A minibinder for an AB hydrolase-1 domain-containing protein

The target is an AB hydrolase-1 domain-containing protein from a Candidatus Lokiarchaeota archaeon, possibly a single domain of it: MAEAKERPSIFANIDSELPEEQLSKLFLEAIMEWIEDIEERYIETNGITLHTVIIGEGEPLVLLHGFPDFWYGWKNLVPLIKDKFQLIIPDMRGYNLSDKPEGVENYRIELLIEDIIGLVKELNLKSIFLTGHDWGGVLSWFIAEKYPDKIRKLGIIKI

The starting design is an 84-residue minibinder: MTKFEKLYKLVEEGKEDESLKLFKTLSYDERKEFIEDFMDNNRYPAVHNPNEPGIKAMNRAFMKLAYYLMGDDDDDDVIWKDYQ

Structure prediction before any mutation:
């Protein structure tokens, strides 16, 4: 029986017998040894659905990408810290595999903050470590200002 | 032209030093308001092409203001803040 809400996967072609899809699989395996260890989830939050990559074990650390980017922008950091943290890496609204509502009014910072707070709630997390880069850094700073009781430590990565 | 309007123009033109100088004349609450307003007016992930002329320079100028708001003292690659 098919799932009620089917969503694309970064692994959509992993079992394909088509030559071009097998090449995509081999490319992923060649550049990311840890790719097999990720959990991929679609999490409903704040009226939208966020594609979220989860990998590693330990204290929860949410990583917020900037513009233009997506979860993969963290690829070089993941292997360095996945043994110390449970990394939670969403595609922000409007990016990659997450929902992309139309209209600028759907991208106000207040909505972006609640996306992440709702994500944390759906994962049953009371508090998190939070790190952002670029615009994700600005968002992280505003999240921590509005919800300091949910943030253990904030990191803002500069370019 | 108001300070906000002038600041907006400087950021859009990628004038990092001039925009920061004007930004520093604002109160903390005004700086925070500007950063929120800029994000709300320029966050079109589906509509912005990252290769558009000037977009990188505008973003650099904006981020310099944002780091200043956050209390950045310049030399570290990461701004850290403990909450609990």
């Amino acid at each position: 029986m098919a799932e009620a809400k089917e969503r694309p996967s970064i692994f959509a072609n992993i079992d394909s017998e088509l030559p071009e899809e097998q090449l995509s699989k081999l490319f992923l395996e060649a550049i990311m040894e840890w790719i097999e260890d990720i959990e991929e989830r679609y999490i409903e939050t704040n009226g939208i659905t966020l594609h979220t990559v989860i990998i590693g074990e330990g204290e929860p650390l949410v990583l917020l990408h900037g513009f233009p980017d997506f979860w993969y922008g963290w690829k070089n950091l993941v292997p360095l810290i996945k043994d110390k943290f449970q990394l939670i890496i969403p595609d922000m609204r409007g990016y990659n595999l997450s929902d992309k509502p139309e209209g600028v009014e759907n991208y106000r910072i207040e909505l972006l903050i609640e996306d992440i707070i709702g994500l944390v709630k759906e994962l049953n997390l009371k508090s998190i470590f939070l790190t952002g880069h670029d615009w994700g850094g600005v968002l992280s700073w505003f999240i921590a200002e509005k919800y300091p009781d949910k943030i253990r430590k904030l990191g803002i990565i500069k370019i | 032209m108001t300070k906000f309007e002038k600041l907006y123009k400087l950021v859009e033109e990628g004038k990092e030093d001039e925009s920061l100088k004007l930004f520093k004349t604002l109160s903390y609450d005004e700086r925070k308001e500007f950063i929120e307003d800029f994000m709300d007016n320029n966050r079109y992930p589906a509509v912005h092409n990252p290769n558009e002329p000037g977009i990188k320079a505008m973003n650099r100028a904006f981020m310099k203001l944002a780091y200043y708001l956050m209390g950045d003292d310049d030399d570290d690659d990461v701004i850290w803040k403990d909450y609990q």

The site has a helical face, where target I109, W135, V138, W141 and F142 meet the binder's third and fourth helices, with target R108, D134 and E145 offering polar partners. A binder strand pairs with the target strand running from K153 to I157, and a binder loop reaches target Y95, V104 and Y107. All structures and effects here are computed by a structural model, so they are plausible but unverified. The starting design is the current lead until a variant improves on it.

What does D76->E do in the loop before the binder's strand? Predicted affinity stays about the same. Both residues hydrogen-bond to target K158 through their own backbone, so the length of the acidic side chain probably matters little. The current lead keeps D76.

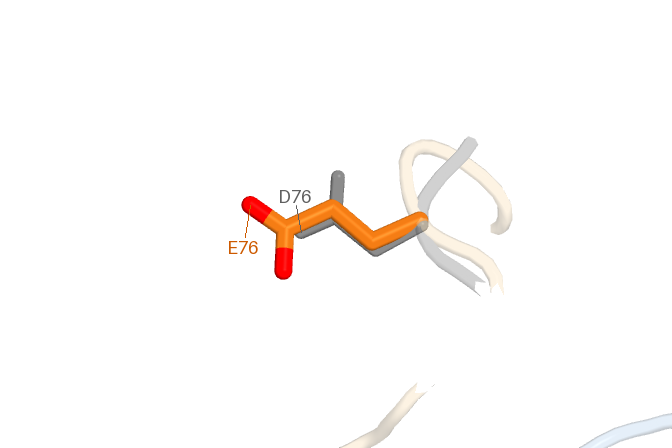
Binder D76->E, with the old side chain gray and the new one orange; target residues, blue in close-ups, are too distant to be drawn here. Here and below, any dashes link polar atoms that lie close in one sampled model; only those that persist from model to model count as bonds in the text.

How does M63->D in the fourth helix fare? Predicted affinity decreases sharply, and the substitution is dropped. Binder M63 lies against target D134 and V138, whereas the variant cannot be placed reliably on the target. A likely reason is that aspartate brings a negative charge next to another acid and removes nonpolar cover from the valine.

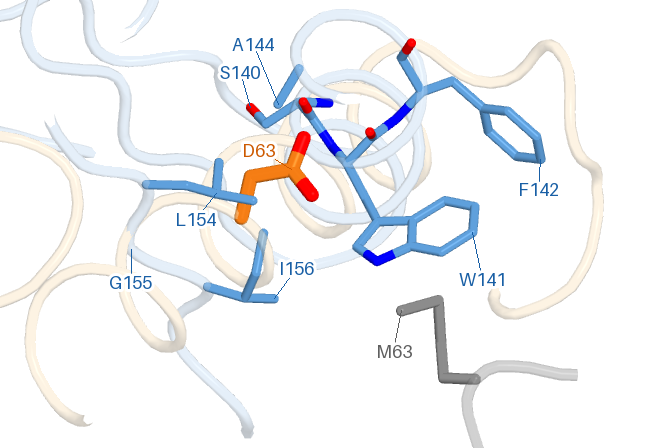
Binder M63->D, laid onto the earlier design's pose, with target S140, W141, F142, A144 and L154 to I156.

What follows from F38->M in the third helix? Predicted affinity is essentially unchanged. Binder F38 rests against target W135, while methionine finds no consistent partner. This aromatic contact appears dispensable, perhaps because binder M39 and F62 also cover the tryptophan. F38 stays.

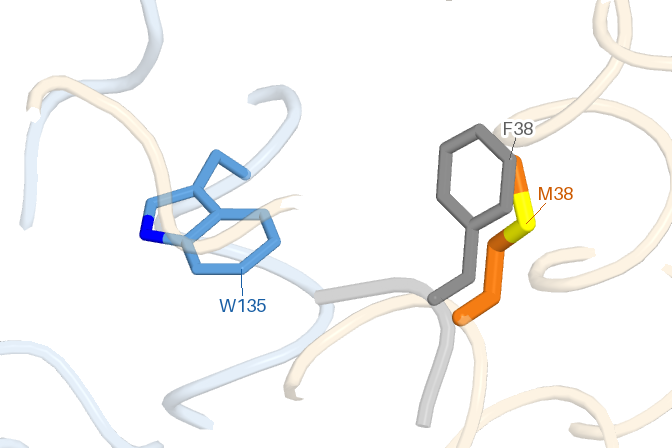
Binder F38->M beside target W135.

What happens with P50->K/L69->F, in a loop and the fourth helix? The pair leaves predicted affinity about level and is not kept. Lysine takes over the proline's contact with target P68, and phenylalanine meets target W141 as leucine does. Elsewhere, binder I55 and D77 gain contacts while Y28 and D72 lose some, changes that may offset one another.

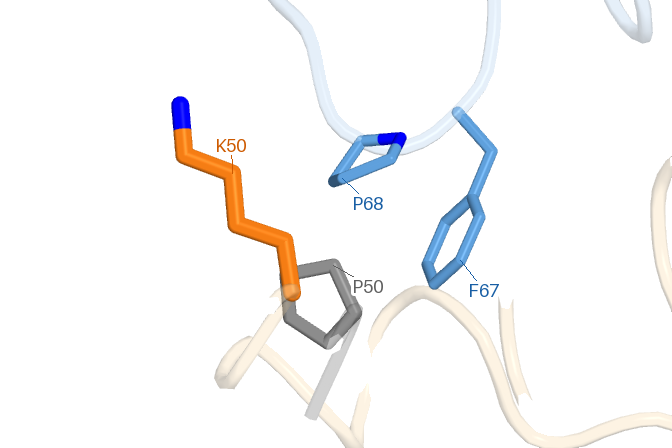
Binder P50->K with target F67 and P68.

How does the binder's strand respond to K81->R? There is no appreciable change in predicted affinity. Arginine preserves the backbone hydrogen bond with target L154 and also leans against that residue. Strand pairing uses main-chain atoms, which may be why either basic side chain serves. K81 remains.

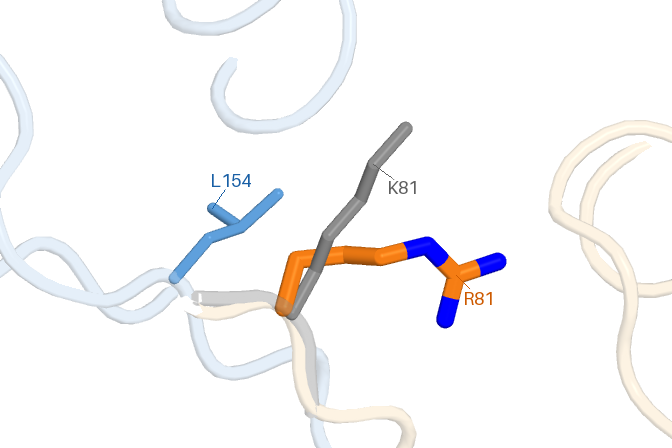
Binder K81->R next to target L154.

What about the same exchange in the third helix, K32->R? Predicted affinity holds steady, and the current lead stands. Binder K32 lies across target W141 and F142 and forms a salt bridge with E145. Arginine leaves W141 but retains F142 and the salt bridge, suggesting that either long, positive side chain suits this spot.

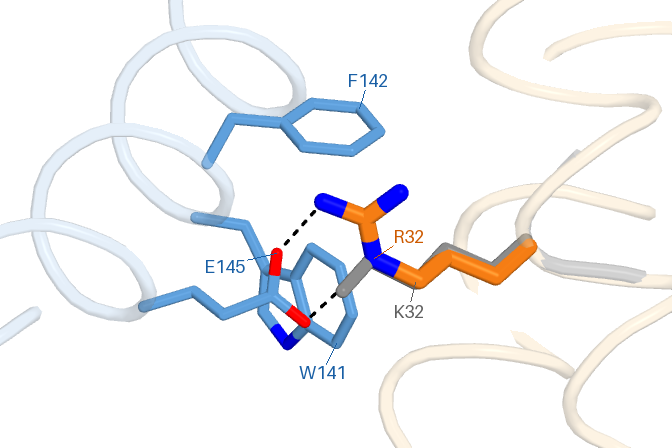
Binder K32->R with target W141, F142 and E145, the old binder laid onto the new pose.

What is the effect of L69->R in the fourth helix? Predicted affinity increases, and this variant becomes the current lead. Arginine contacts target W141, as leucine does, and its charged end could interact favorably with the aromatic ring. The benefit could also come from shifts elsewhere: binder I35 now reaches W141, binder M63 touches target I159, and binder Y67 hydrogen-bonds to the I159 backbone, although binder Y28 loses target W141 and E145.

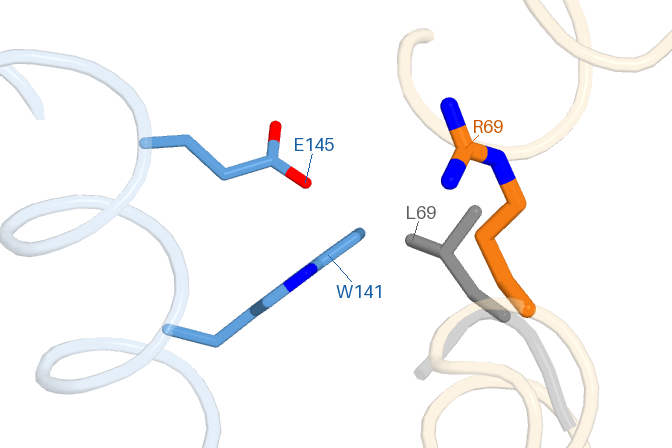
Binder L69->R with target W141 and E145.

With R69 in place, what does A46->V do in the loop after the third helix? It decreases predicted affinity, so A46 is retained. Alanine has no lasting target contact, while valine reaches target V104 and Y107, and binder R69 gains a salt bridge with target E145. However, binder K32 loses target W141 and F142, and binder I35 loses W141. Extra bulk in the loop may ease the helix away from this aromatic patch.

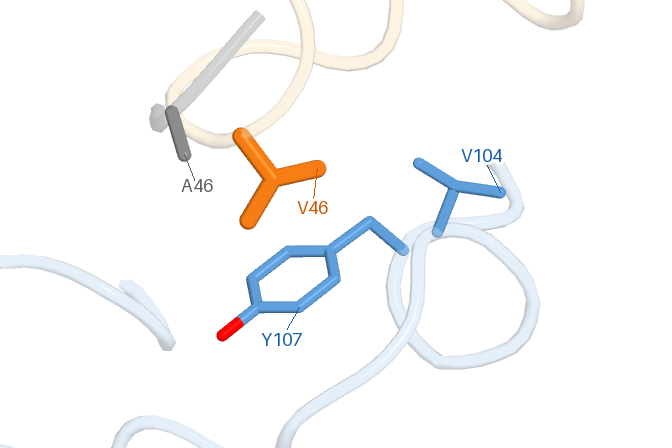
Binder A46->V with target V104 and Y107.

How does R43->S/R69->L, in the third and fourth helices, compare? Predicted affinity increases, making this the current lead. Binder R43 lies against target Y95, Y107, L112 and W135, which serine only grazes. The restored L69 still meets target W141, while binder Y28 regains its hydrogen bond to target E145 and binder D82 forms a salt bridge with target K153.

Because position 69 is leucine again, this variant differs from the starting design only by R43->S, which therefore accounts for its advantage over the start. Holding a large, charged side chain among mostly nonpolar residues plausibly costs more than those contacts return.

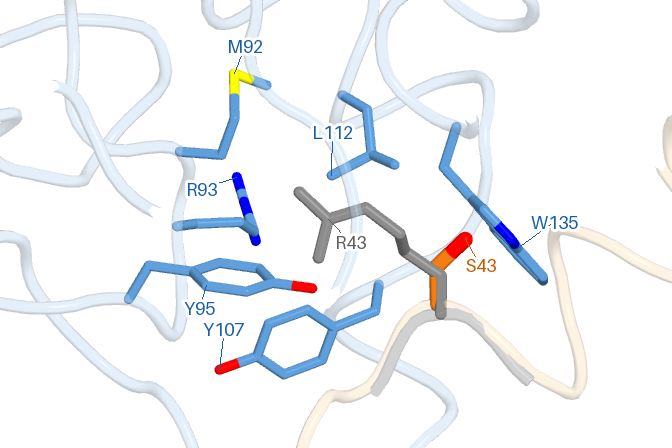
Binder R43->S among target M92, R93, Y95, Y107, L112 and W135.

On this S43 background, what comes of M39->F/V78->I? Predicted affinity hardly moves, and neither substitution is adopted. In the third helix, phenylalanine keeps methionine's contacts with target I109, W135 and V138 and adds L112. In the strand, isoleucine meets target G155 and I157 just as valine does. The hydrophobic patch seems to have room for a ring, though binder K32 loses target F142 and binder H48 loses target F67.

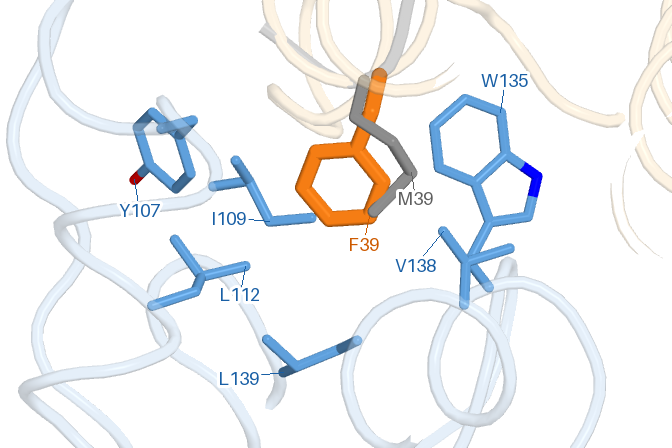
Binder M39->F with target Y107, I109, L112, W135, V138 and L139.

What does V78->I/Y83->V do to the binder's strand and tail? The result is a similar predicted affinity, leaving the current lead in place. Binder I78 touches target I157 but not G155. Binder V83 loses the tyrosine's contact with target L154, yet keeps A144, P148, I151 and the backbone hydrogen bond with R152. A smaller nonpolar residue appears adequate here.

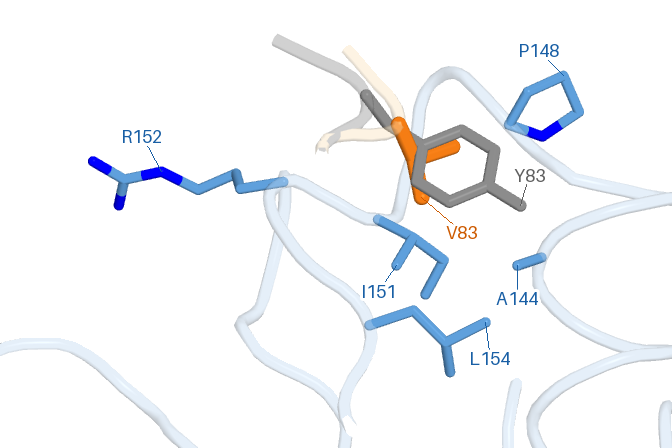
Binder Y83->V with target A144, P148, I151, R152 and L154.

And V78->I alone? Predicted affinity is again about the same, so V78 stays. Isoleucine maintains the contact with target I157 and gives up the one with G155, which suggests that the glycine contact contributes little.

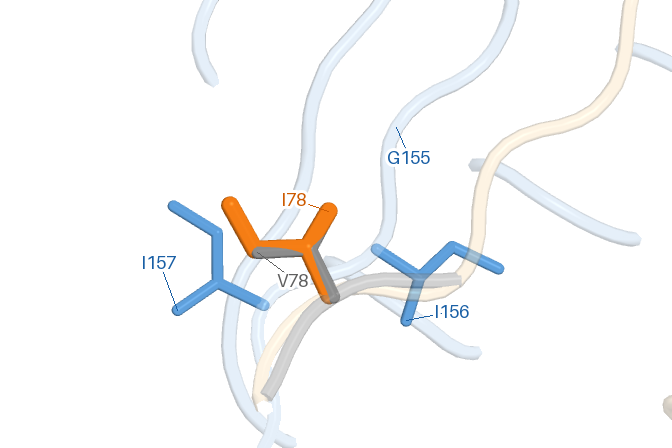
Binder V78->I alongside target G155, I156 and I157.

How does V47->I/V78->L turn out? Predicted affinity decreases, and the pair is set aside. In the binder loop, V47 only brushes target V104, whereas isoleucine settles against target G94, Y95 and Y107, and binder P45 loses G94 and Y95. Binder L78 keeps target I157 and loses G155, as isoleucine does without penalty. The rearranged loop is thus the likelier cause, but neither substitution is tested alone.

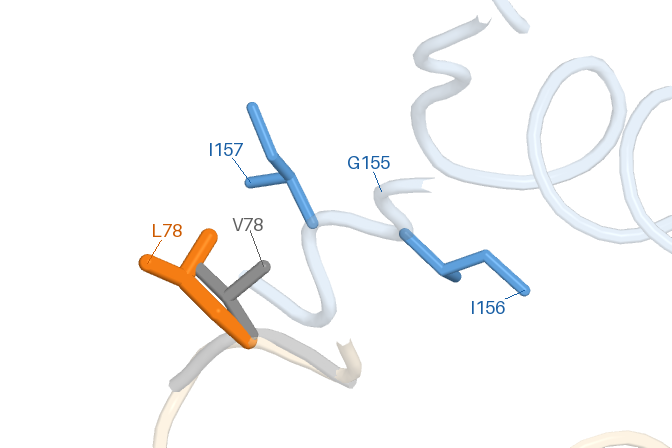
Binder V78->L alongside target G155, I156 and I157.

What if the strand carries K81->F? Predicted affinity shows no clear change. The backbone hydrogen bond with target L154 persists, and the ring adds nonpolar contact with target W141 and L154. Losses elsewhere, including the salt bridge from binder D82 to target K153, may cancel that gain. The current lead keeps its lysine.

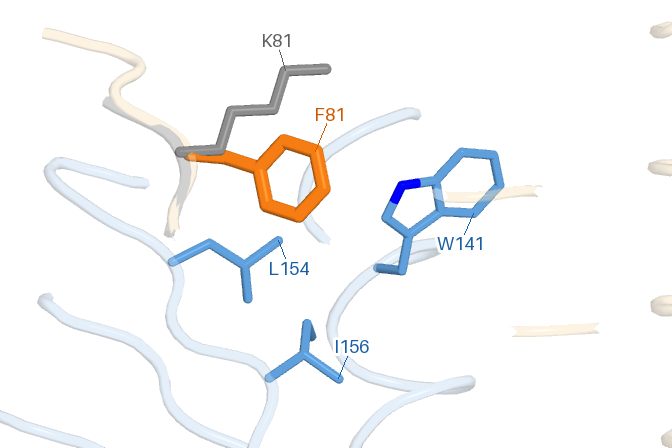
Binder K81->F with target W141, L154 and I156.

Where does D40->E/D76->M take the design? There is a large decrease in predicted affinity, and both substitutions are discarded. Binder D40, in the third helix, forms a salt bridge with target R108 and a hydrogen bond to the backbone of target I109. Glutamate still touches R108 but makes neither bond, while binder M76 preserves the backbone hydrogen bond to target K158. The longer acid probably misses a geometry that aspartate fits, although removing the charge at position 76 could contribute.

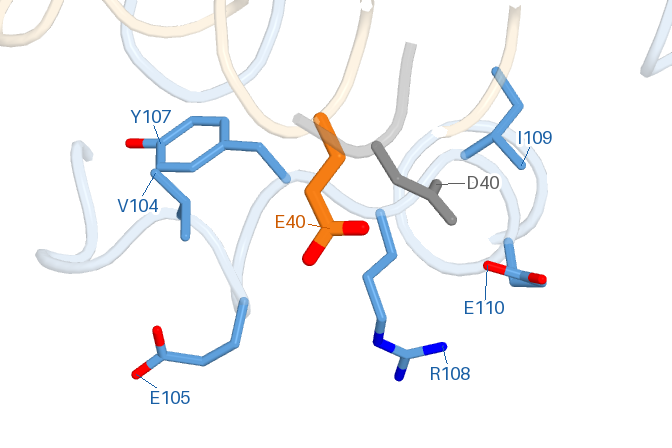
Binder D40->E with target V104, E105 and Y107 to E110.

What results from N59->F/Q84->N, in the fourth helix and at the binder's tip? Predicted affinity remains comparable, and the pair is not carried forward. Binder N59 hydrogen-bonds to target D134 and W135; phenylalanine instead nestles against target F67 and W135. Binder Q84 hydrogen-bonds to the backbones of target I151 and R152, which the shorter asparagine scarcely reaches. The aromatic contacts, along with a new hydrogen bond from binder S43 to target W135, may make up for the lost bonds.

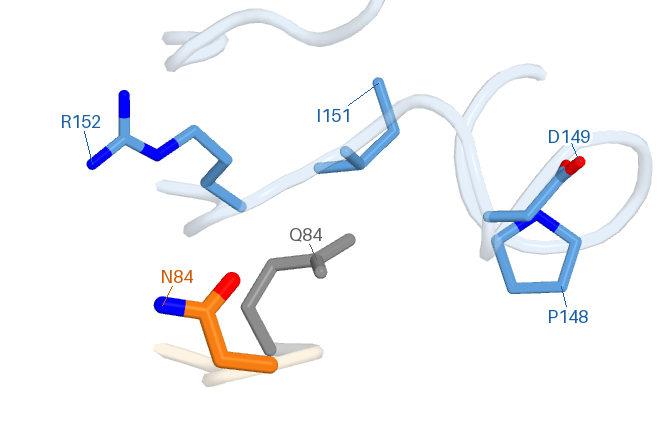
Binder Q84->N with target P148, D149, I151 and R152.

What does M63->Y do in the fourth helix? It leaves predicted affinity roughly where it is, and M63 is retained. Tyrosine keeps the contacts with target D134 and V138, adds W135 and I159, and hydrogen-bonds to D134 and the W135 backbone. Binder N59 loses its hydrogen bonds to those same residues, so one set seems to replace another. Unlike aspartate, tyrosine shares methionine's bulk and lack of charge, which may be what this position needs.

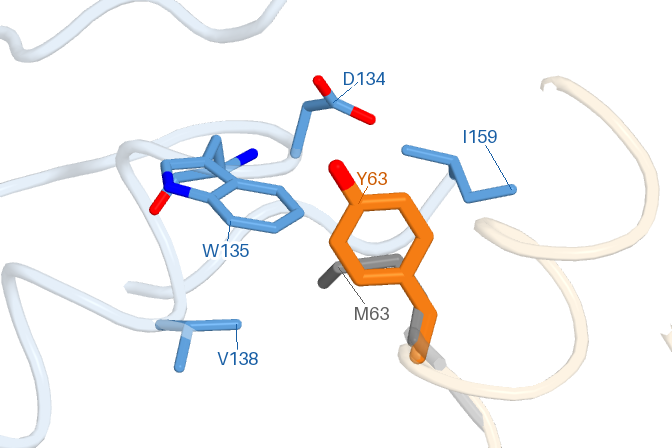
Binder M63->Y with target D134, W135, V138 and I159.

How does I55->E/W80->E, in the fourth helix and the strand, fare? Predicted affinity is little altered, and the current lead stands. Binder I55 has only a glancing contact with target F67, and its replacement has no stable partner. Binder W80 lies over target K153 and G155; glutamate loses G155 but forms a salt bridge with K153. Charge pairing may stand in for the ring's broad surface.

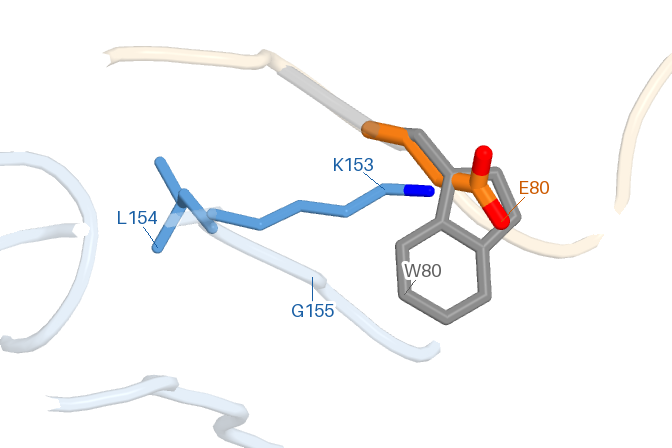
Binder W80->E with target K153, L154 and G155.

The best design overall comes from R43->S/R69->L and differs from the start only by R43->S: MTKFEKLYKLVEEGKEDESLKLFKTLSYDERKEFIEDFMDNNSYPAVHNPNEPGIKAMNRAFMKLAYYLMGDDDDDDVIWKDYQ

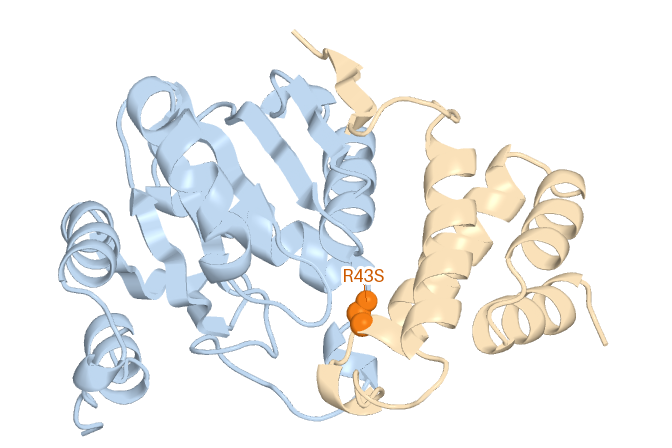
The whole final complex, with the target pale blue, the binder pale orange and the side chain from R43->S as orange spheres.

For this target, the predictions favor nonpolar cover over the helical face: binder I35 on target F142, binder M39, F62 and M63 around target W135 and V138, and binder L69 and M70 on target W141. Position 63 appears to need a large, uncharged residue such as methionine or tyrosine. Position 43 does better with serine than arginine. Arginine at 69 increases predicted affinity in the starting design but is untested alongside S43.

Around that face, they favor aspartate at binder 40 for target R108 and the I109 backbone, and lysine or arginine at binder 32 for target E145. Binder residues 77 to 84 follow target R152 to K158 through backbone hydrogen bonds and accept varied side chains, including valine or isoleucine at 78 and basic or aromatic residues at 81.

The predictions argue against aspartate at binder 63 and extra bulk at 46 and, less certainly because they are tested only in pairs, against glutamate at 40 and isoleucine at 47. Added contacts alone are a poor guide to predicted affinity here, since a larger side chain often gains its own while others are lost.